Mutations in a minibinder against a glutathione S-transferase family protein

The target was a glutathione S-transferase family protein from Gammaproteobacteria.

Target sequence: MELPTSFTVIGAPLSPFVRKVHIAMQLKGIEFTMDPVSPFNLPEGYEKINPAKRIPVLQHDETYICDSSVICHYLEKLFPDPGLVAESPLMKAQTDWLEKFADNELAPVITATAFRHRVIFRSMGTPFDEAEIDAIIDEKAPPLFDYLNELIGNGNFLVGNQLSLADIAVISQFINASLGGVQVDEQRWPNLARYVAYHFDSDTFSASLAGARKMVDKMLARAN

Starting minibinder sequence: SELSKKEAADLGEALLILAQLFGVRPKTEKGKRLLSKVSLAQLNNEDVEDVFDDPDITFDVEQFYVDVANEDSPLKGMDADELMAEIESWAN

In silico complex, binder last:
């Protein structure tokens, strides 16, 4: 019997949570196929493979693995090189926390606002209130940016002076937020602004960012 | 009648947009495989035209019309000429 023979990533290529899985798989040299699924128009029966009705889902042969964090940690065990989660208990805890911070604290403030409305809803023709979106970001983003700015300091990585799942999760959210017009004020958060720019230009993220920009441009051109 | 690589790439990208926003899904295995390849090209910032260097990957316009016509999308109800004109406008 052969060990893992096929991987399929089920989800929308523009999702920052799909990007988290894509970047992890790319770094590990894992081949996969895509099954694009709209999170806003899920196929009939989707709840049978993921009862939470979210994307991504990883199909590994006949098995479905749900949740981008669970998927990335599953892949870490199957393909430990390169390591994206340090084995020391403290660095693992820091990585896991910052991934959860990105997914659960950062995303609702900068992605579920800016990207979801200014890119997705606009492309779908769904109305939204720009001022309401700006108000949420202006109120709730600063303490999150303050935290990240201090944590980053003069470095380029959140944990262990090397790329980790923490960086992948945080930068994936900033990619989508940028597509919705969110920028980090360099005067107020110089460390975070430098950190985001560093990763946007890096071999790890630059292709994903460029591909996403091209697709969003076409989606928005269609909507006009 | 035969698509250039540019035309096939534009239609492939249109299909990807429809899949991500409106849940349009190819009904054939050939269509699913094409959409997977276009999706990977977008993820990796690769030229979608290059997907069609593989002779087994082709865009079936008649099947695309069937896939779109039965879905709740902004393209529902368009004839073939209207559909091609709309998608060409997305390429600009």
């Amino acid at each position: 019997m052969e060990l893992p023979t096929s991987f399929t990533v089920i989800g929308a290529p523009l999702s920052p949570f799909v990007r988290k899985v894509h970047i992890a798989m790319q770094l590990k040299g894992i081949e996969f196929t895509m099954d694009p699924v709209s999170p806003f128009n899920l196929p009939e029966g989707y709840e049978k493979i993921n009862p939470a009705k979210r994307i991504p889902v990883l199909q590994h042969d006949e098995t479905y693995i749900c949740d981008s964090s669970v998927i990335c940690h599953y892949l870490e065990k199957l393909f430990p090189d390169p390591g994206l989660v340090a084995e020391s208990p403290l660095m693992k805890a820091q990585t896991d926390w910052l991934e959860k911070f990105a997914d659960n604290e950062l995303a609702p403030v900068i992605t579920a606002t800016a990207f979801r409305h200014r890119v997705i809803f606009r492309s779908m023709g769904t109305p939204f209130d720009e001022a309401e979106i700006d108000a949420i970001i202006d109120e709730k983003a600063p303490p999150l940016f303050d935290y990240l700015n201090e944590l980053i300091g003069n470095g380029n990585f959140l944990v262990g002076n090397q790329l980790s799942l923490a960086d992948i999760a945080v930068i994936s959210q900033f990619i989508n937020a940028s597509l919705g017009g969110v920028q980090v004020d360099e005067q107020r958060w110089p460390n975070l602004a430098r950190y985001v720019a560093y990763h946007f230009d890096s071999d790890t993220f630059s292709a994903s960012l460029a591909g996403a920009r091209k697709m969003v441009d076409k989606m928005l051109a269609r909507a006009n | 009648s035969e698509l250039s690589k540019k035309e096939a790439a534009d239609l492939g990208e249109a299909l990807l947009i429809l899949a991500q926003l409106f849940g349009v899904r190819p009904k054939t295995e050939k269509g699913k495989r094409l959409l997977s390849k276009v999706s990977l090209a977008q993820l990796n910032n690769e030229d979608v035209e290059d997907v069609f260097d593989d002779p087994d990957i082709t865009f079936d316009v008649e099947q695309f019309y069937v896939d779109v016509a039965n879905e709740d999308s902004p393209l529902k109800g368009m004839d073939a000429d209207e559909l091609m004109a709309e998608i060409e406008s997305w390429a600009n």

All structures and effects on binding described here were computed, and none was measured.

Mutant 1. Glu13Asp/Leu35Phe was predicted to be harmless, and the starting design remained the baseline. In the binder's first helix, Asp13 kept the salt bridge and packing that Glu13 had with target Lys218, despite its shorter side chain. In the second helix, Phe35 rested against target Pro36 as the leucine had. Binder Gln42 picked up target Leu14, while binder Leu16 lost target Pro36. Both mutations preserved the local chemistry, which probably explained the even result.

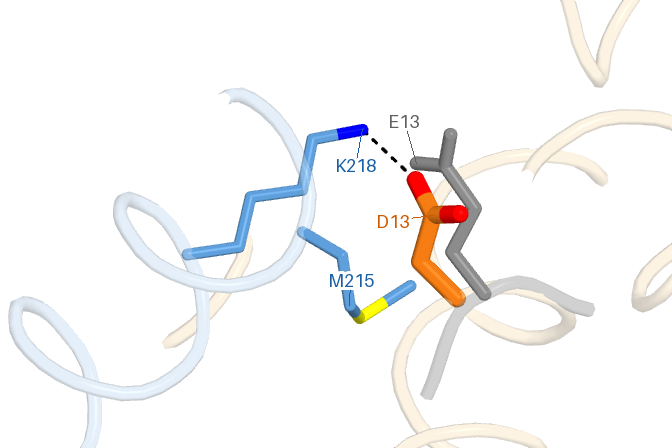
Glu13Asp beside target Met215 and Lys218, with the old side chain in gray, the new one in orange and target residues in blue. These views use one predicted model apiece and draw its polar contacts as dashes; the text follows the consensus of the predictions, so the two can differ.

Mutant 2. Asn44Thr ranked far worse and was dropped. Asn44, at the end of the binder's second helix, had formed a hydrogen bond with target His22. The mutant could not be placed reliably on the target, so its contacts were unknown. Threonine branches close to the backbone and has a shorter polar reach, and it may have been unable to replace the amide.

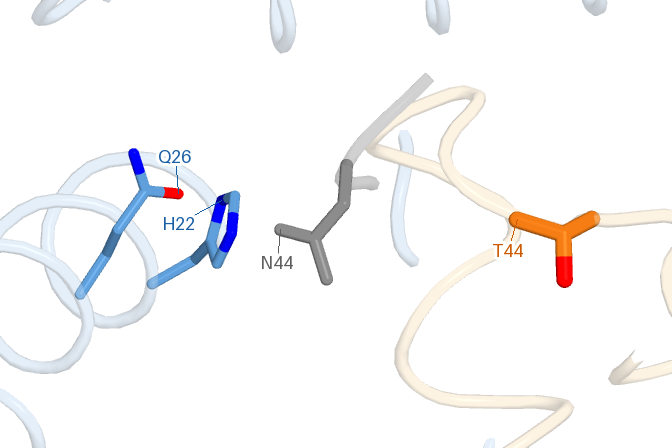
Asn44Thr, overlaid on the baseline pose, with target His22 and Gln26.

Mutant 3. Leu43Ala left the modelled interaction about as strong as before, and the baseline stood. From the second helix, binder Leu43 had nestled among target Pro13, His22, Phe32 and Met34. Alanine only grazed target His22, Ala207 and Ser208, while neighbouring binder Asn44 gained a hydrogen bond to target Gln26. That bond may have offset the lost packing, or the leucine may have contributed less than its contacts suggested.

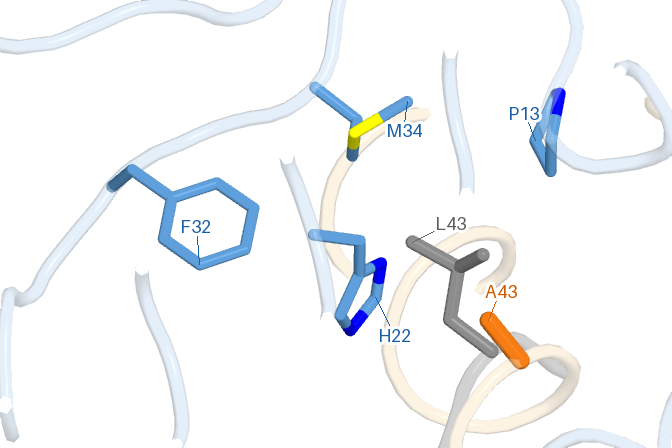
Leu43Ala with target Pro13, His22, Phe32 and Met34.

Mutant 4. Phe22Leu was predicted to impair binding severely and was not kept. Phe22, in the binder's first helix, had lain against target Met124. Leu22 lost that contact and instead made a backbone hydrogen bond to target Asn41. Aromatic rings pair well with methionine, so the loss of packing on Met124 was a plausible cause in this sequence.

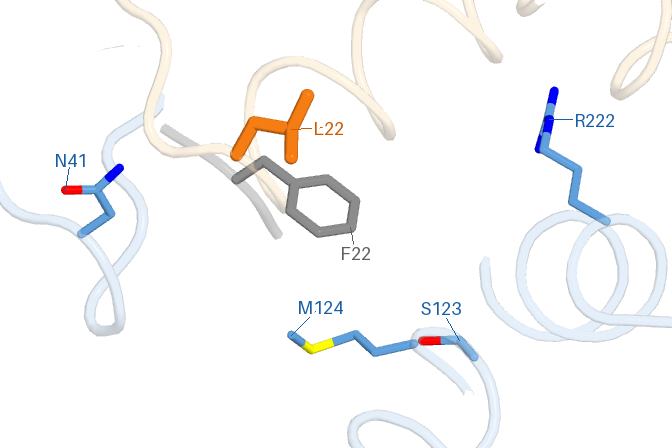
Phe22Leu with target Asn41, Ser123, Met124 and Arg222.

Mutant 5. Ser36Asn/Ser73Asn was predicted to improve binding and became the baseline. In the second helix, binder Asn36 retained the serine's hydrogen bond to the backbone of target Met34 and added packing against target Thr33. Binder Gln42 also reached target Leu14. Position 73, in a binder loop, had no stable target contact as either residue in this comparison. The longer side chain at 36 offered the more visible explanation, but neither mutation was tested alone.

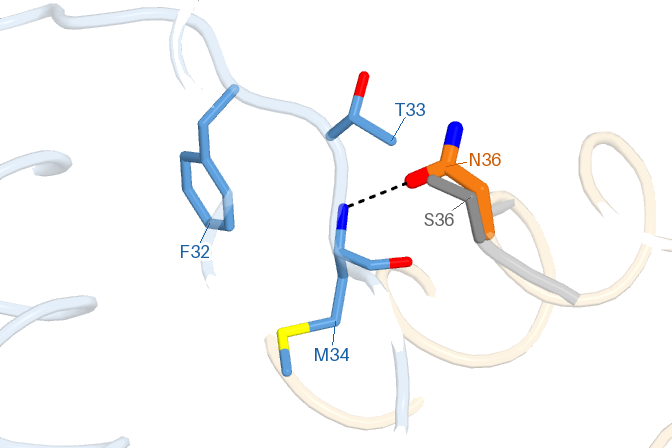
Ser36Asn with target Phe32, Thr33 and Met34.

Mutant 6. Gly12Ala ranked level with the baseline and was not carried forward. Neither residue at this first-helix position made lasting contact with the target. Nearby, binder Ala19 gained packing on target Pro36 and binder Leu16 lost target Pro13. Alanine generally suits a helix better than glycine, but no benefit showed here.

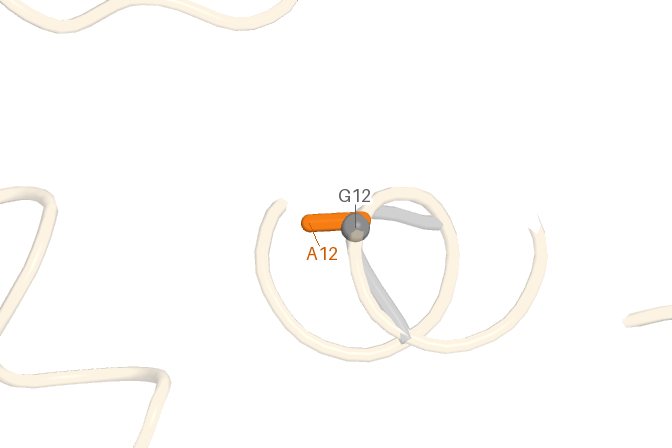
Gly12Ala, with no target residue near enough to be drawn.

Mutant 7. With Gln20Asn, the modelled interaction got weaker, so glutamine stayed. From the first helix, binder Gln20 had stretched along target loop residues Ala12, Pro13 and Leu14 and hydrogen-bonded to the Leu14 backbone. Asn20 touched target Ala12 and Met215 and kept its own backbone bond to target Ser38, but no longer reached Pro13 or Leu14. Binder Leu16, Ile17 and Leu21 also lost contacts with target Pro13, Met215 and Ser38, respectively. The amide apparently needed glutamine's extra methylene to reach the loop backbone and seat the helix.

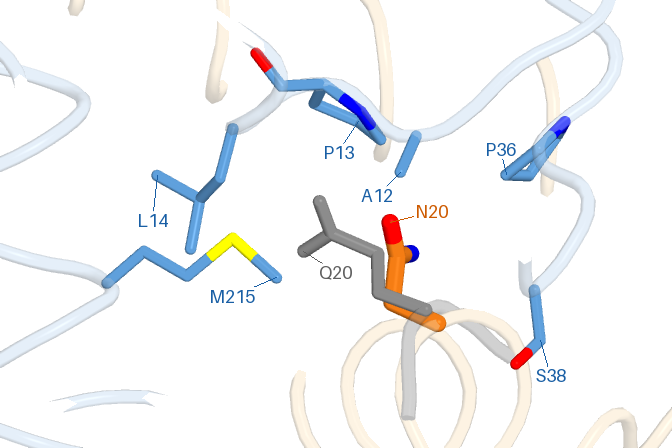
Gln20Asn with target Ala12, Pro13, Leu14, Pro36, Ser38 and Met215.

Mutant 8. Gln63Glu was predicted to boost binding and was added to the baseline. This binder loop position had no persistent target contact before or after the mutation. Further along the chain, binder Val68 gained packing on target Asn41, and binder Ala69 formed a backbone-to-backbone hydrogen bond with target Leu42. Binder Ala19 also met target Pro36, while binder Arg25 and Leu40 lost their packing on target Pro43 and Met34, respectively. The new charge may have acted indirectly, by favoring a loop arrangement that brought these later residues to the target.

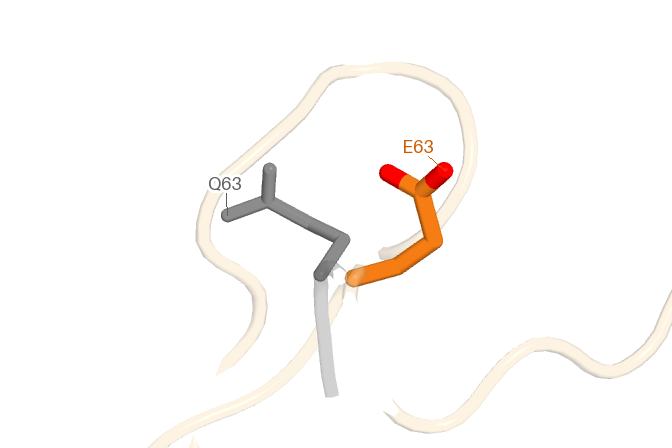
Gln63Glu, with the previous binder overlaid on the new pose and no target residue close enough to be drawn.

Mutant 9. Leu21Ala/Phe22Leu made no appreciable difference to predicted binding, and the baseline was retained. Binder Ala21 kept the backbone hydrogen bonds to target Ser38 and Asn41 and still touched Met124, but gave up the leucine's contacts with target Ile120 and Met219. Binder Leu22 stayed against Met124, unlike in mutant 4. Binder Asp67 and Ala69 gained contacts with target Glu44, and binder Asn70 lost its bond to target Asn41. The smaller neighbour may have let Leu22 settle onto the methionine, although the baseline had also changed since mutant 4 and could have supplied the tolerance.

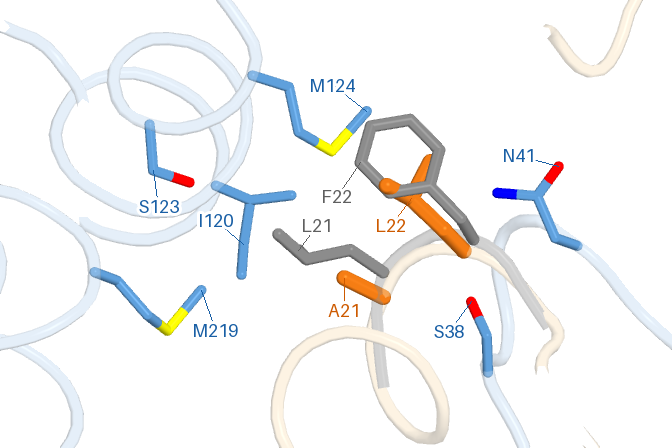
Leu21Ala/Phe22Leu with target Ser38, Asn41, Ile120, Ser123, Met124 and Met219.

Mutant 10. Leu16Ala/Ala91Lys ranked about the same, and neither mutation was adopted. Binder Leu16 had touched target Pro13, Pro36 and Met215, whereas Ala16 held no consistent contact. Near the binder's C-terminus, Ala91 had only brushed target Lys218, and Lys91 formed a backbone hydrogen bond to it. Binder Leu40 regained target Met34, while binder Ile17 lost target Met215 and binder Gln42 lost target Leu14. Either Leu16 was dispensable or the gains masked its removal.

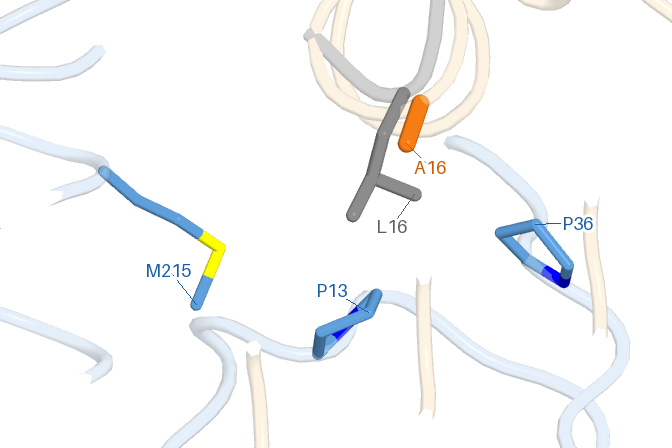
Leu16Ala with target Pro13, Pro36 and Met215.

Mutant 11. Gln42Asn was predicted to be neutral and was set aside. In the second helix, binder Gln42 had leaned on target Leu14 and Met215. Asn42 kept Met215 and exchanged Leu14 for target Gly211, packing against it and bonding to its backbone. Binder Asn45 lost Gly211, and binder Ala19 lost target Pro36. In contrast to position 20, the shorter amide found a new hydrogen-bond partner, which may have balanced the losses.

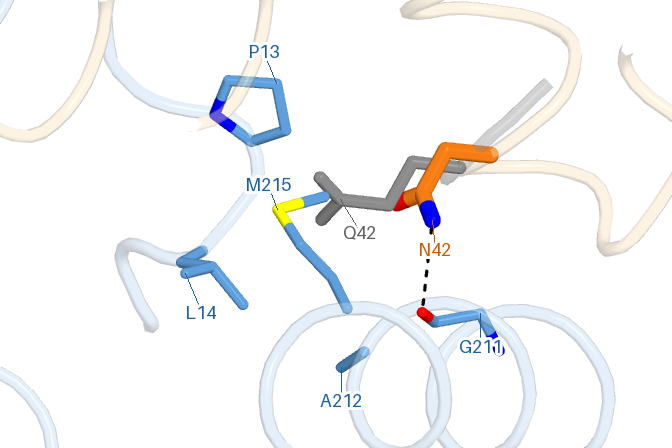
Gln42Asn with target Pro13, Leu14, Gly211, Ala212 and Met215.

Mutant 12. After Leu43Val, the modelled interaction was essentially unchanged, and leucine remained in the baseline. Valine held on to target His22 and Met34 but fell short of Pro13 and Phe32. Binder Asn44 switched its hydrogen bond from target His22 to Gln26, binder Leu40 regained target Met34, and binder Gln42 lost target Leu14. The result agreed with the tolerance of alanine here. It also suggested that losing the His22 bond could not by itself explain mutant 2.

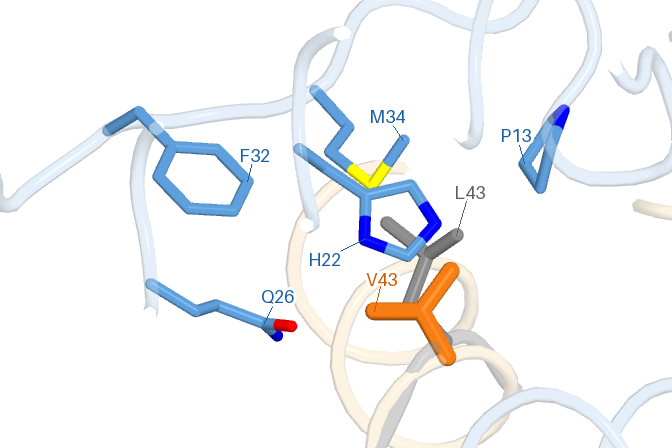
Leu43Val with target Pro13, His22, Gln26, Phe32 and Met34.

Mutant 13. Gln20Lys/Glu46Pro was predicted to be very harmful and was discarded. Binder Lys20 still lay along target Ala12, Pro13 and Leu14 and kept its backbone bond to Ser38, but the hydrogen bond to the Leu14 backbone disappeared. In the loop after the second helix, binder Glu46 had made only glancing contact with target Lys214, and Pro46 had no stable contact. Binder Glu13 gained a salt bridge to Lys214, and binder Gln42 lost Leu14. The missing Leu14 hydrogen bond echoed mutant 7, but proline could also have strained the binder loop, so the decline could not be assigned to either mutation.

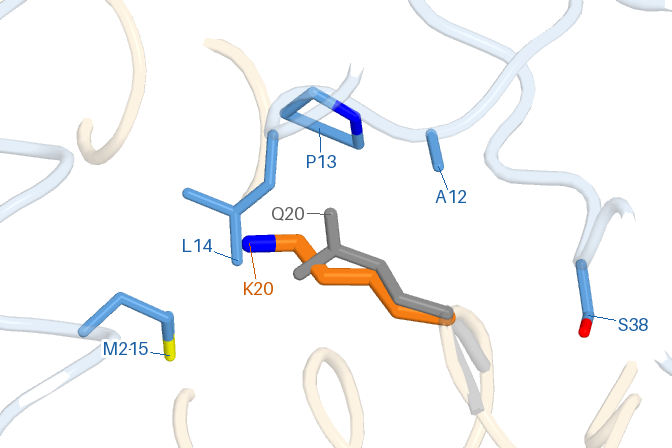
Gln20Lys with target Ala12, Pro13, Leu14, Ser38 and Met215.

Mutant 14. Leu43Met was predicted to be harmless but did not displace the baseline. The flexible, nonpolar methionine reproduced the leucine's contacts with target Pro13, His22, Phe32 and Met34, which fitted the level outcome. Binder Leu40 again picked up target Met34, and binder Gln42 traded target Leu14 for Gly211.

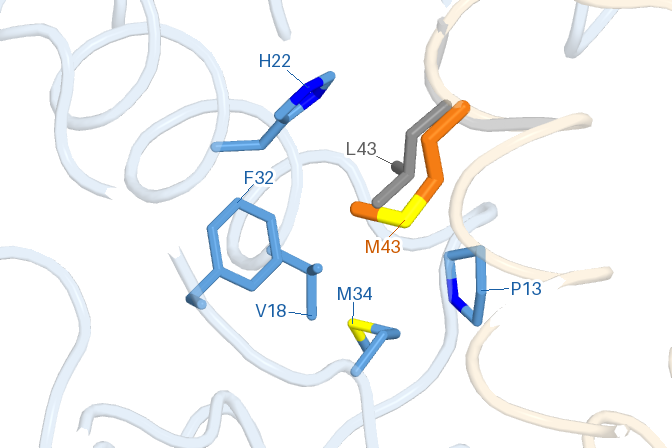
Leu43Met with target Pro13, Val18, His22, Phe32 and Met34.

Mutant 15. Ser39Trp/Leu43Trp ranked alongside the baseline and was not adopted. In the second helix, binder Ser39 had touched only target Met34, whereas Trp39 took over Leu43's former patch of target Pro13, His22, Phe32 and Met34. Binder Trp43 lay against target His22, Ile23, Gln26 and Ser208, with a hydrogen bond to Gln26 and a backbone-to-backbone bond with Ser208. Binder Lys32, Asn36 and Ala69 also gained packing. However, binder Leu16 lost target Pro13, and binder Ala19 and Arg25 lost hydrogen bonds to the backbones of target Ser38 and Pro36. The large rings seemed to add contact in one region at the expense of another.

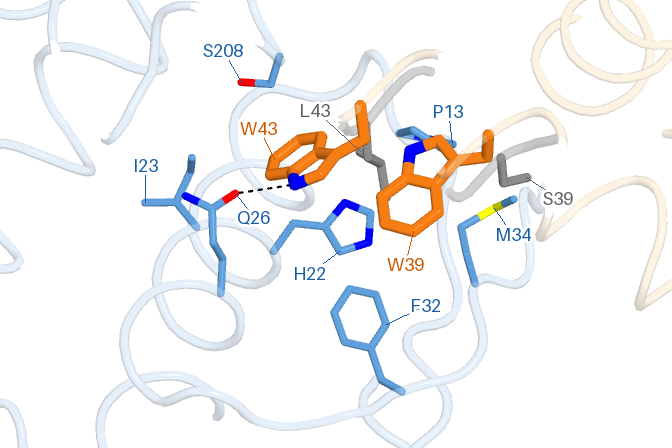
Ser39Trp/Leu43Trp with target Pro13, His22, Ile23, Gln26, Phe32, Met34 and Ser208.

The best design overall was mutant 8, which carried Ser36Asn/Gln63Glu/Ser73Asn. It ranked far better than the starting design, and its interface was predicted with confidence.

Final sequence: SELSKKEAADLGEALLILAQLFGVRPKTEKGKRLLNKVSLAQLNNEDVEDVFDDPDITFDVEEFYVDVANEDNPLKGMDADELMAEIESWAN

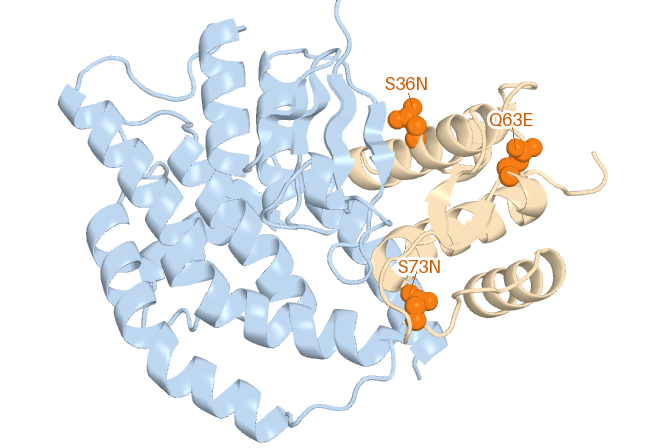
The final complex, with the target in pale blue, the binder in pale orange and the side chains that differ from the start as orange spheres.

Against this target, the predictions favored a first helix that combined nonpolar packing with well-placed hydrogen bonds. The clearest preference was for glutamine at binder position 20, long enough to bond to the backbone of target Leu14. Position 22 appeared to need a hydrophobic side chain that stayed on target Met124. Phenylalanine did so, while leucine did so only alongside Ala21 in a later baseline. Binder Ile17 and Leu21 covered further target methionines, and either acidic residue at position 13 paired with target Lys218. Binder Arg25 paired with target Asp35, though it was never varied.

In the second helix, the predictions favored keeping Asn44 within bonding reach of target His22 or Gln26. Binder Asn36, bonded to the backbone of target Met34, was favored jointly with Asn73. Glu63 was favored without a steady contact of its own, and in the final model binder loop residues Val68, Ala69, Asn70 and Asn73 engaged target Asn41 or Leu42. Binder position 43 accepted alanine, valine, methionine and, together with Trp39, tryptophan, but none improved predicted binding. The changes to avoid, according to the predictions, were asparagine at 20, threonine at 44, Phe22Leu on its own, and Gln20Lys combined with Glu46Pro.